# Side-chain edits in a nanobody against a RelE/ParE family toxin

The target is a type II toxin-antitoxin system RelE/ParE family toxin from Bilophila.

Target sequence: MSADQYYKVNWLRLALRDMREIATYIAQDSPKAGKAVVERIWQEGQRLCSLADRGRPGRVPGTRELVLDGLPYFLAYRVKGRTVQILRVIHTSRQWPLQ

Starting nanobody, numbered sequentially along the chain: QVQLQESGGGLVQPGGSLRLSCAASGSISMFLTAGWYRQDPGKGRELVALIFSSGSAAYAGSVKGRFTISRDNAKNTVYLEMSSLKPEDTAVYYCNAFYMDKDFGFDFFWGQGTQVTVSS

Computed backbone of the complex, before any changes:
Amino acid sequence: MSADQYYKVNWLRLALRDMREIATYIAQDSPKAGKAVVERIWQEGQRLCSLADRGRPGRVPGTRELVLDGLPYFLAYRVKGRTVQILRVIHTSRQWPLQ
Amino acid sequence: QVQLQESGGGLVQPGGSLRLSCAASGSISMFLTAGWYRQDPGKGRELVALIFSSGSAAYAGSVKGRFTISRDNAKNTVYLEMSSLKPEDTAVYYCNAFYMDKDFGFDFFWGQGTQVTVSS
């Protein structure tokens, strides 16, 4: 990956909290699995630096959604200037948008 | 608590080589992203290189082909191999890293910096 990527990827505080909650839940059965899921979610989100349009138009106007293949999660994000802002990490079975 | 400590800086002649190290200590579960930045006096910090948890790397155009970033996850250490050094590479070099701690918390940390001086 080149340093001249077109977008900075910024994980907002709520998205980081979502990842912590997911990892903590999974780690109850397997700490190794908890670490692996965070690594996978992080890597997929970082790829948006060069593929910001990869997600589909989101259920919330102004956002996009990236379904994470092989995982029951999607990323809700938006593009603001040259920054991808990752807003949330959401289980695909959960009702979205939330209140 | 996580601390980052850089080492390996120094004085070197043009065309020479240096290896910088950034060792992390504290309650670390894993690196997510780590990088090297540099700063000239009176200017802001500029990105030199990034390494991701996957092992993929990205470089500033001015150092591509001359610098190599790498990591050793077992030692929680990130390296910058610098070759074909030029006077323009003179700067204080800082590492930073984005970590997951053992409680699945996430945070950025900066090192204290190490001076690299390229002078004949």

All structures and outcomes here are computed predictions, not laboratory measurements.

## Design 1: L32W

In terms of predicted binding, L32W makes the binder inferior to its parent, the starting nanobody. Leu32 in CDR1 rests against the target's Trp42, whereas the variant has no reliable placement. The indole may be too bulky for this space.

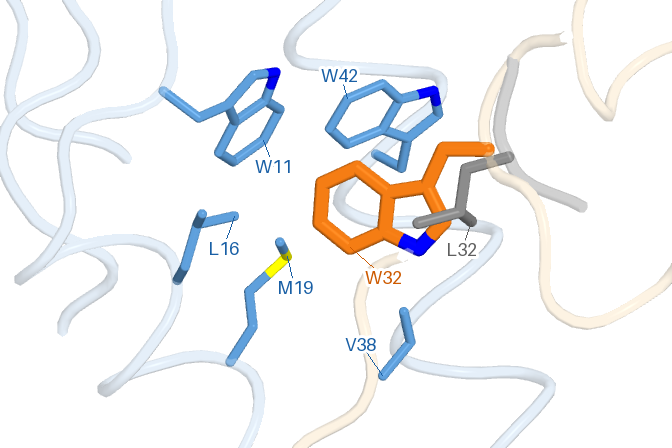
L32W overlaid on the parent's pose near target Val38 and Trp42, with the old side chain gray, the new one orange and the target blue. Dashes in these pictures mark polar contacts in a single prediction; some don't hold up in repeat predictions, and the text doesn't count them.

## Design 2: F104G

In the F104G variant, the modeled interaction is weakened. Phe104 in CDR3 lies along a target helix, covering Arg20, Ala23, Thr24 and Ala27. Glycine offers no side chain to bury there, which may explain why no dependable complex emerges.

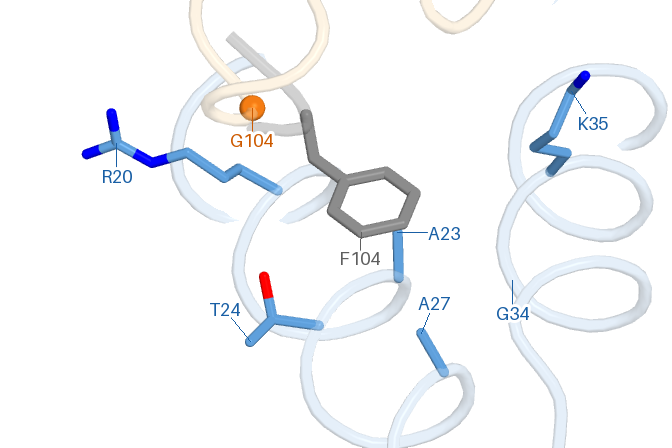
F104G overlaid on the parent's pose beside target Arg20, Ala23, Thr24 and Ala27.

## Design 3: G105Y

All told, the G105Y variant is predicted to bind more strongly. Gly105 in CDR3 only grazes the target's Arg20, while tyrosine settles against it. An aromatic ring suits arginine's long chain and flat, charged tip. This design becomes the parent.

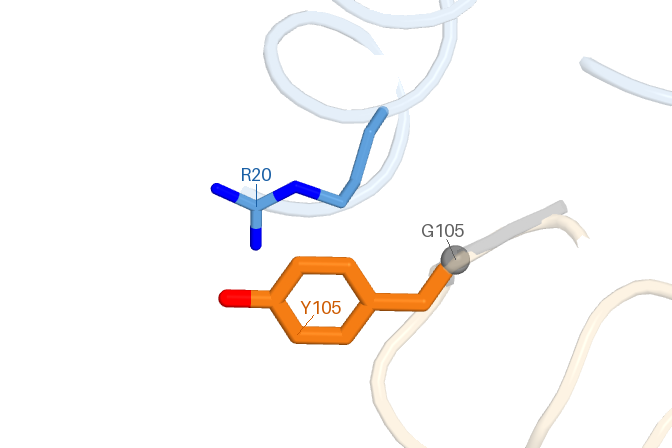
G105Y with target Arg20.

## Design 4: A58L

The edit modeled here, A58L, appears to enhance binding. Ala58 in CDR2 has no consistent partner, but leucine reaches the target's Arg47 and Cys49, plausibly burying more nonpolar surface. Binder Leu32 and Ser53 also gain contacts with target Glu39, as does binder Phe52 with target Trp42. A58L is carried forward.

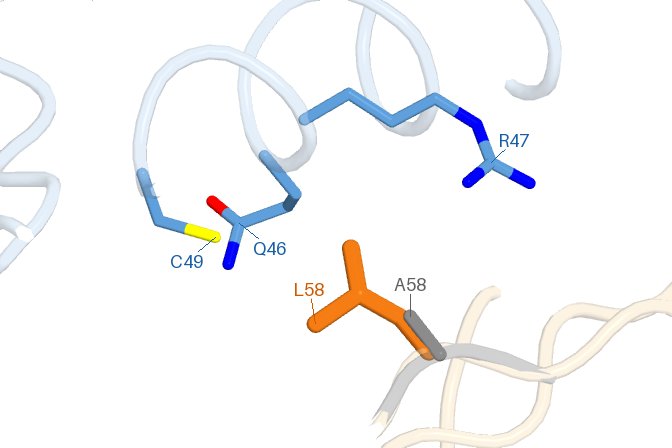
A58L near target Gln46, Arg47 and Cys49, with the earlier binder overlaid on the new pose.

## Design 5: F104L

For predicted binding, F104L leaves the binder far inferior to the parent. Phe104 now spans the target's Gly34 as well as its earlier patch, and with leucine the complex cannot be placed reliably. Hydrophobicity alone seems insufficient, perhaps because these small residues favor a broad, flat ring.

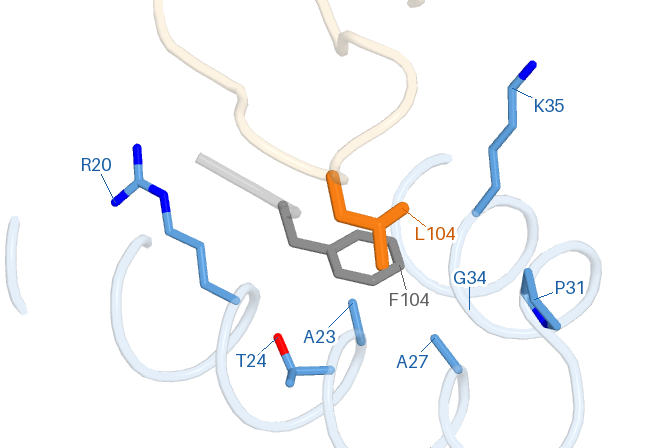
F104L near target Ala23, Thr24, Ala27 and Gly34.

## Design 6: L58F

With L58F, the computed interaction is weakened. The ring abandons leucine's target partners, Arg47 and Cys49, for Tyr6 in a loop. The binder shifts, and its Phe52 leaves target Trp42 and Gln43. Position 58 seems to need more reach than alanine but less bulk than phenylalanine.

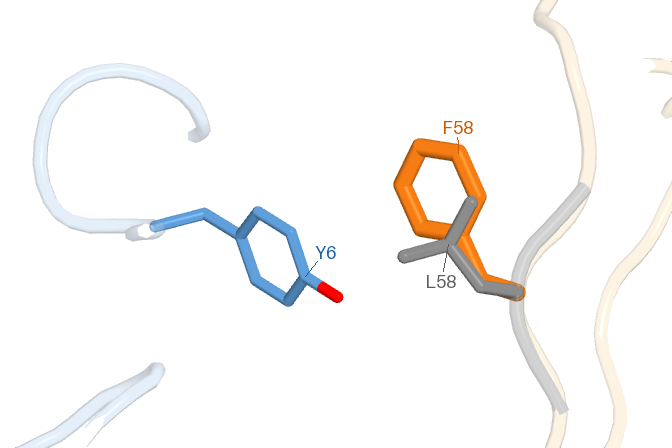
L58F with target Tyr6, the earlier binder overlaid on the new pose.

## Design 7: L32R

Overall, the L32R variant is expected to bind much more weakly. Leu32 leans on the target's Glu39, so a salt bridge might seem within reach, yet arginine yields no credible pose. As with tryptophan, a larger side chain may not fit, and target Lys35 puts a like charge nearby.

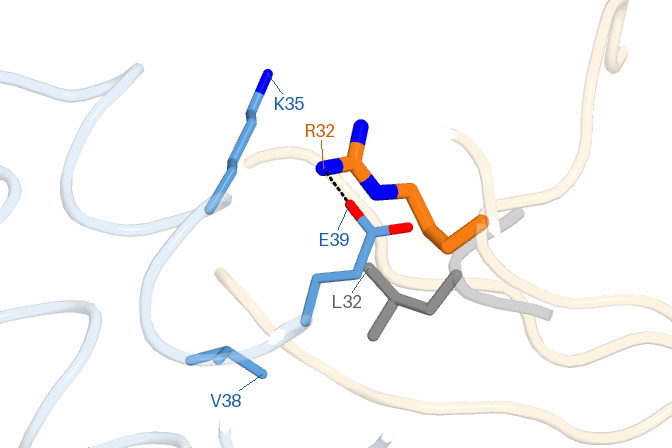
L32R near target Lys35, Val38 and Glu39.

## Design 8: F52G/S53R/F104R

Modeled together, F52G/S53R/F104R appear to impair binding severely. In the parent's CDR2, Phe52 covers target Trp42, Gln43 and Gln46, and Ser53 hydrogen-bonds to Glu39. The variant, which also trades the Phe104 ring for a charge, has no reliable placement. No single edit can be blamed.

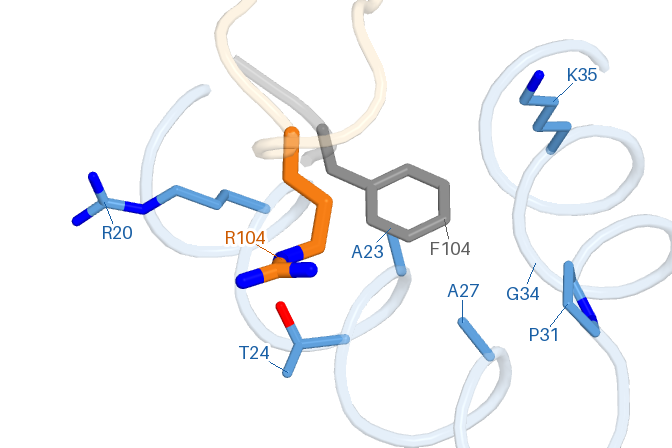
F104R near target Arg20, Ala23, Thr24 and Ala27.

## Design 9: Y59N

In predicted binding, Y59N leaves the binder on par with the parent. Tyr59 in CDR2 only brushes the target's Tyr6, and asparagine finds no lasting partner. Binder Phe106 also loses target Arg20. The ring at 59 seems dispensable, but the edit is not kept.

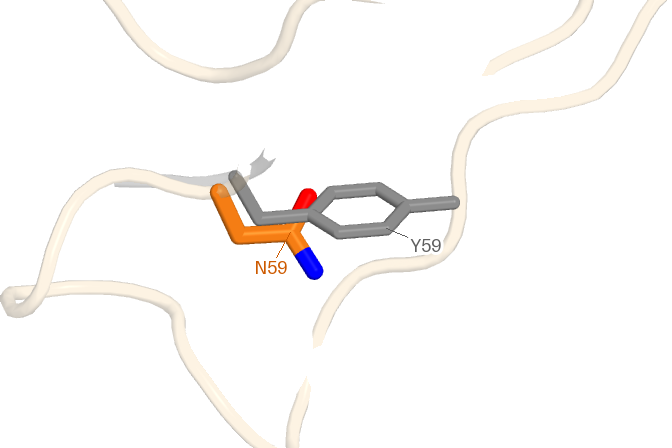
Y59N, with no target residue close enough to draw.

## Design 10: L50E/S53G/Y59W

In the L50E/S53G/Y59W variant, the modeled interaction is weakened. In CDR2, Glu50 keeps leucine's contact with target Gln46 and adds hydrogen bonds to it and Trp42. Gly53 loses the hydrogen bond to target Glu39, and Trp59 still only skims Tyr6. The new bonds may not repay that loss and the cost of burying a charge, though the edits cannot be separated.

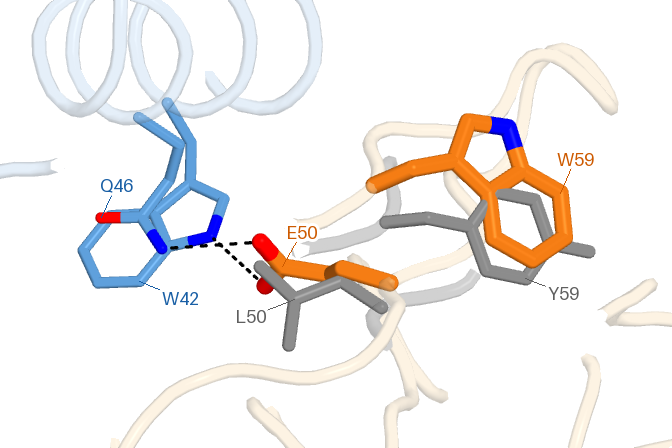
L50E and Y59W, with target Trp42 and Gln46.

## Design 11: L32Q/F98G/Y105K

Taken as a whole, the L32Q/F98G/Y105K variant is predicted to bind far more weakly. The parent's Leu32, Phe98 (CDR3) and Tyr105 meet target Glu39, Trp42 and Arg20, respectively, while the variant has no trustworthy pose. Lost nonpolar surface and a lysine facing arginine could both contribute.

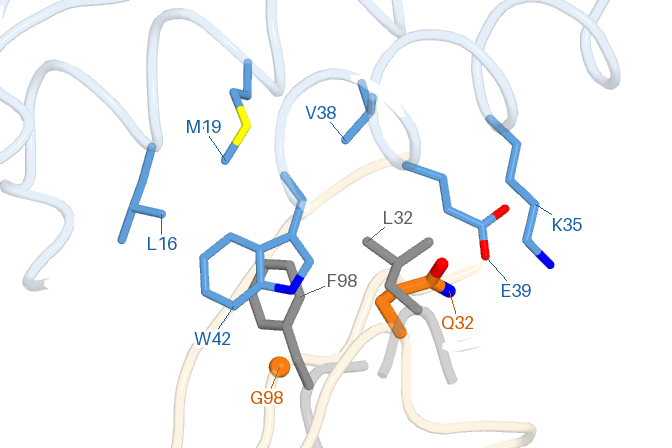
L32Q and F98G near target Val38, Glu39 and Trp42.

## Design 12: F52R

The change modeled here, F52R, appears to impair binding. Phenylalanine's coverage of target Trp42, Gln43 and Gln46 gives way to hydrogen bonding with Gln43, and the binder adopts a different pose. A polar link seems a poor substitute for a ring lying across this helix.

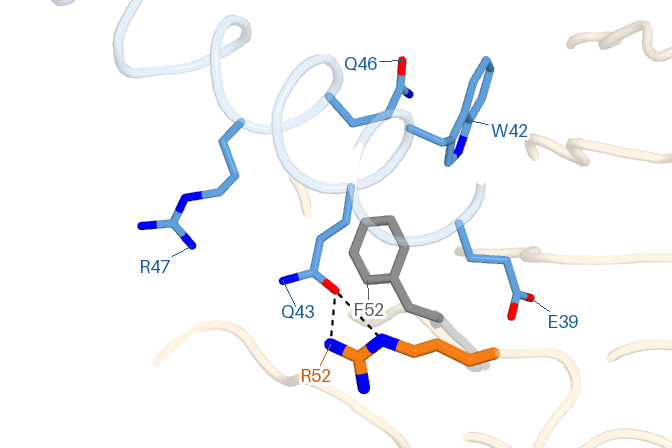
F52R near target Trp42, Gln43 and Gln46.

## Design 13: S56N/Y99V/F106V

As far as predicted binding goes, S56N/Y99V/F106V matches the parent. Asn56 in CDR2 loses serine's hydrogen bond to target Gln43, and position 99 in CDR3 remains without a steady partner. Val106 keeps target Leu16 and gains Trp42, but gives up Met19, Arg20 and Val38. The pose shifts, and binder Thr33 bonds to target Gln46, so gains may offset losses. The parent stays.

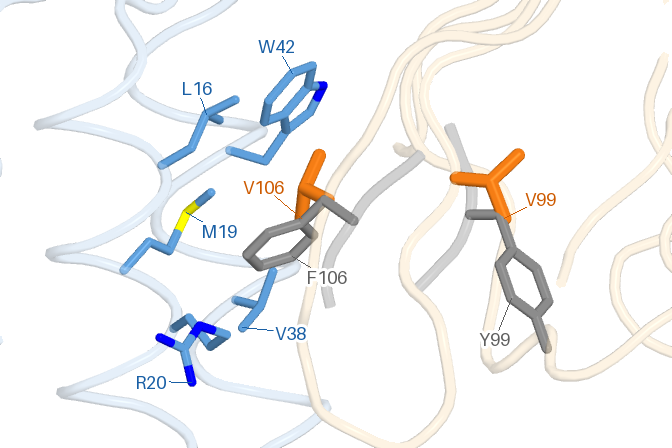
F106V and Y99V, with target Leu16, Met19, Arg20, Val38 and Trp42.

## Design 14: S29A

With S29A, the computed interaction is preserved. Ser29 in CDR1 makes a backbone hydrogen bond with the target's Lys35, which alanine merely grazes. That bond apparently matters little, and the parent is unchanged.

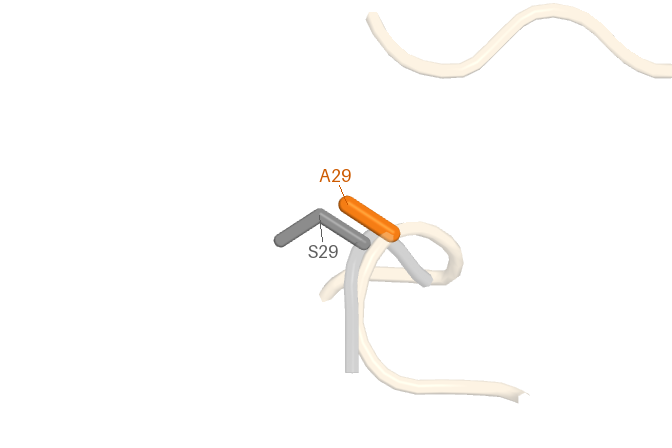
S29A, with no target residue near enough to show.

## Design 15: F104S

All told, the F104S variant is expected to bind much more weakly. Of the target patch under Phe104, serine retains only Ala23. Binder Phe52 also loses target Trp42 and Gln46, which suggests that the ring at 104 helps steady the wider interface.

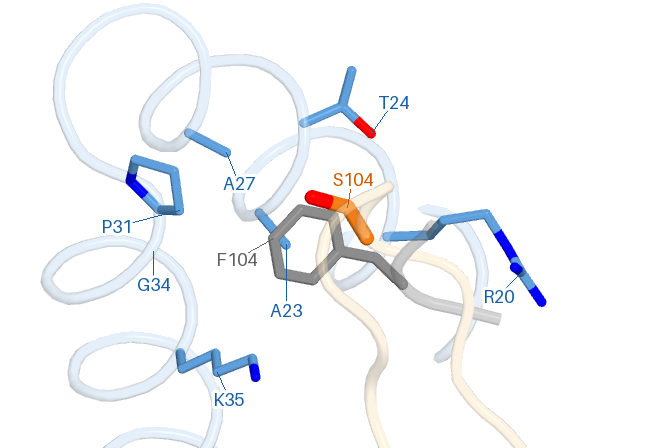
F104S near target Ala23, Thr24 and Ala27.

## Design 16: F108E

Modeling F108E suggests that it enhances binding. Phe108 in CDR3 rests on the target's Trp42, whereas glutamate has no steady partner. Binder Phe52 also loses target Trp42, and binder Phe106 loses Arg20. The contacts do not explain the gain. This design becomes the parent.

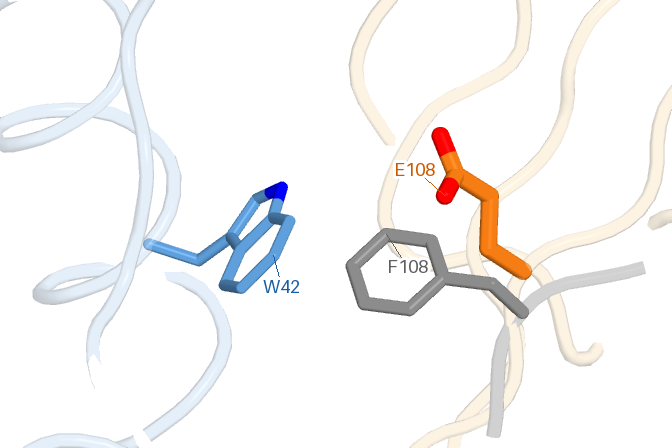
F108E with target Trp42.

## Design 17: L32R/F104S/Y105H

In terms of predicted binding, L32R/F104S/Y105H makes the binder far inferior to the parent. There, Leu32 meets target Glu39 and Trp42, Phe104 covers its helical patch, and Tyr105 both lies against and hydrogen-bonds to target Arg20. The variant has no dependable pose. L32R and F104S are each damaging alone, so the histidine cannot be judged.

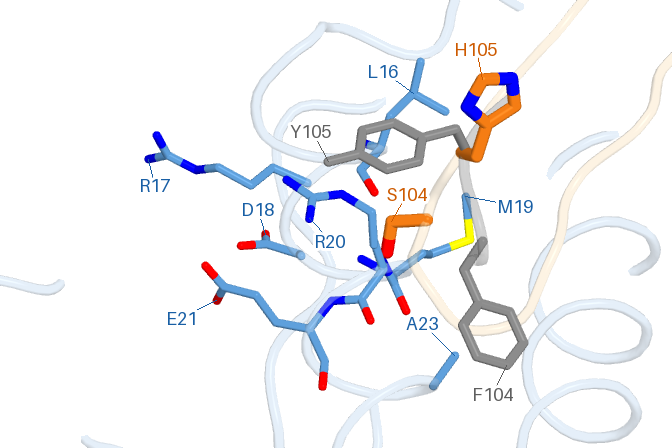
F104S and Y105H overlaid on the parent's pose near target Met19, Arg20 and Ala23.

## Design 18: F52V/S53T/F104Y

In the F52V/S53T/F104Y variant, the modeled interaction is weakened. Val52 loses target Gln43 and hardly reaches Gln46, while Thr53 adds hydrogen bonds to Glu39 and Gln43. Tyr104 holds the target patch from Arg20 to Ala27 but loses Gly34 and Lys35. The pose shifts, and binder Ser54 and Ser56 no longer bond to target Gln43. Either ring substitution could contribute, but neither is isolated.

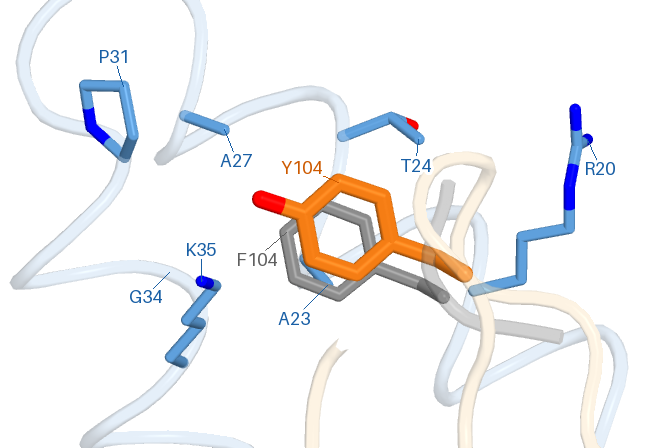
F104Y near target Arg20, Ala23, Thr24, Ala27 and Gly34.

## Design 19: A57T/F98N/F106I

On balance, the A57T/F98N/F106I variant is predicted to bind more strongly. Ala57 in CDR2 only brushes the target's Arg47, whereas Thr57 makes a backbone hydrogen bond with it. Asn98 and Ile106 both stay against target Trp42, although position 106 relinquishes Leu16, Met19 and Val38. Framework residues Leu47 and Ala60 of the binder now meet target Tyr6, and binder Phe52 reaches target Arg47. These gains may outweigh the losses, but the credit belongs to the set, which is kept.

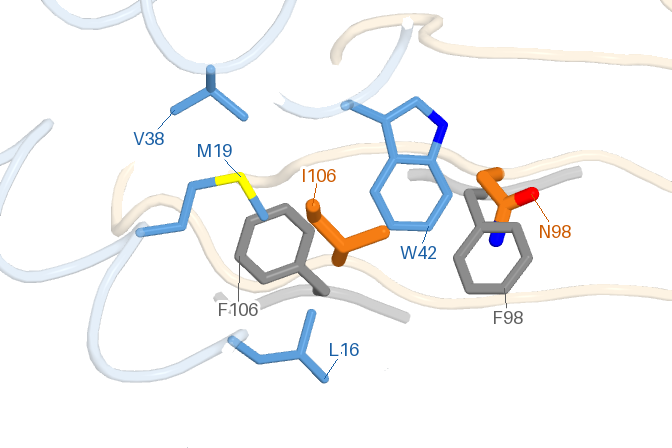
F106I and F98N near target Leu16, Met19, Val38 and Trp42.

## The resulting nanobody

The best design overall carries A57T/A58L/F98N/G105Y/F106I/F108E. It has a confidently modeled interface and is predicted to bind far better than the starting nanobody.

Final sequence: QVQLQESGGGLVQPGGSLRLSCAASGSISMFLTAGWYRQDPGKGRELVALIFSSGSTLYAGSVKGRFTISRDNAKNTVYLEMSSLKPEDTAVYYCNANYMDKDFYIDEFWGQGTQVTVSS

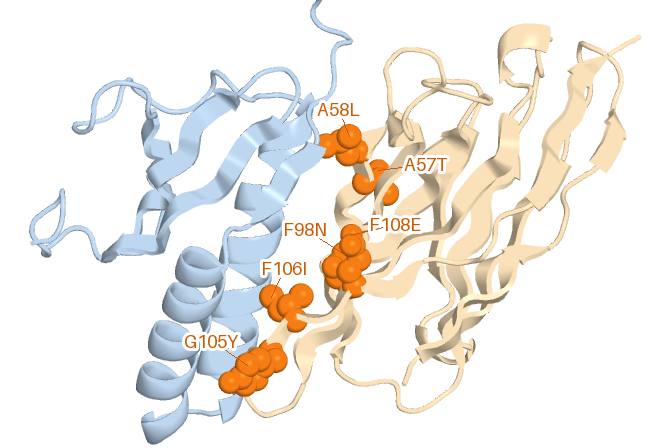
The final complex, with the target pale blue, the binder pale orange and side chains that differ from the start as orange spheres.

## What the target wants from a binder

The predictions favor phenylalanine at binder position 104, spread over the target's helical surface at Arg20, Ala23, Thr24, Ala27 and Gly34, with tyrosine at 105 against Arg20. Along the target's Glu39 to Cys49, they favor leucine at 32 beside Glu39 and Trp42, phenylalanine at 52 across Gln43 and Gln46, and leucine at 58 against Arg47 and Cys49. Small polar residues at binder positions 53, 54, 56 and 57 supply hydrogen bonds to target Glu39, Gln43 and Arg47, while the binder backbone at 59 and 61 engages target Tyr6.

Not every ring is needed. Glutamate is preferred to phenylalanine at 108, positions 98 and 106 accept smaller residues in the combination tested, and positions 29 and 59 tolerate change. The models argue against glycine, serine or leucine at 104, tryptophan or arginine at 32, arginine at 52 and phenylalanine at 58.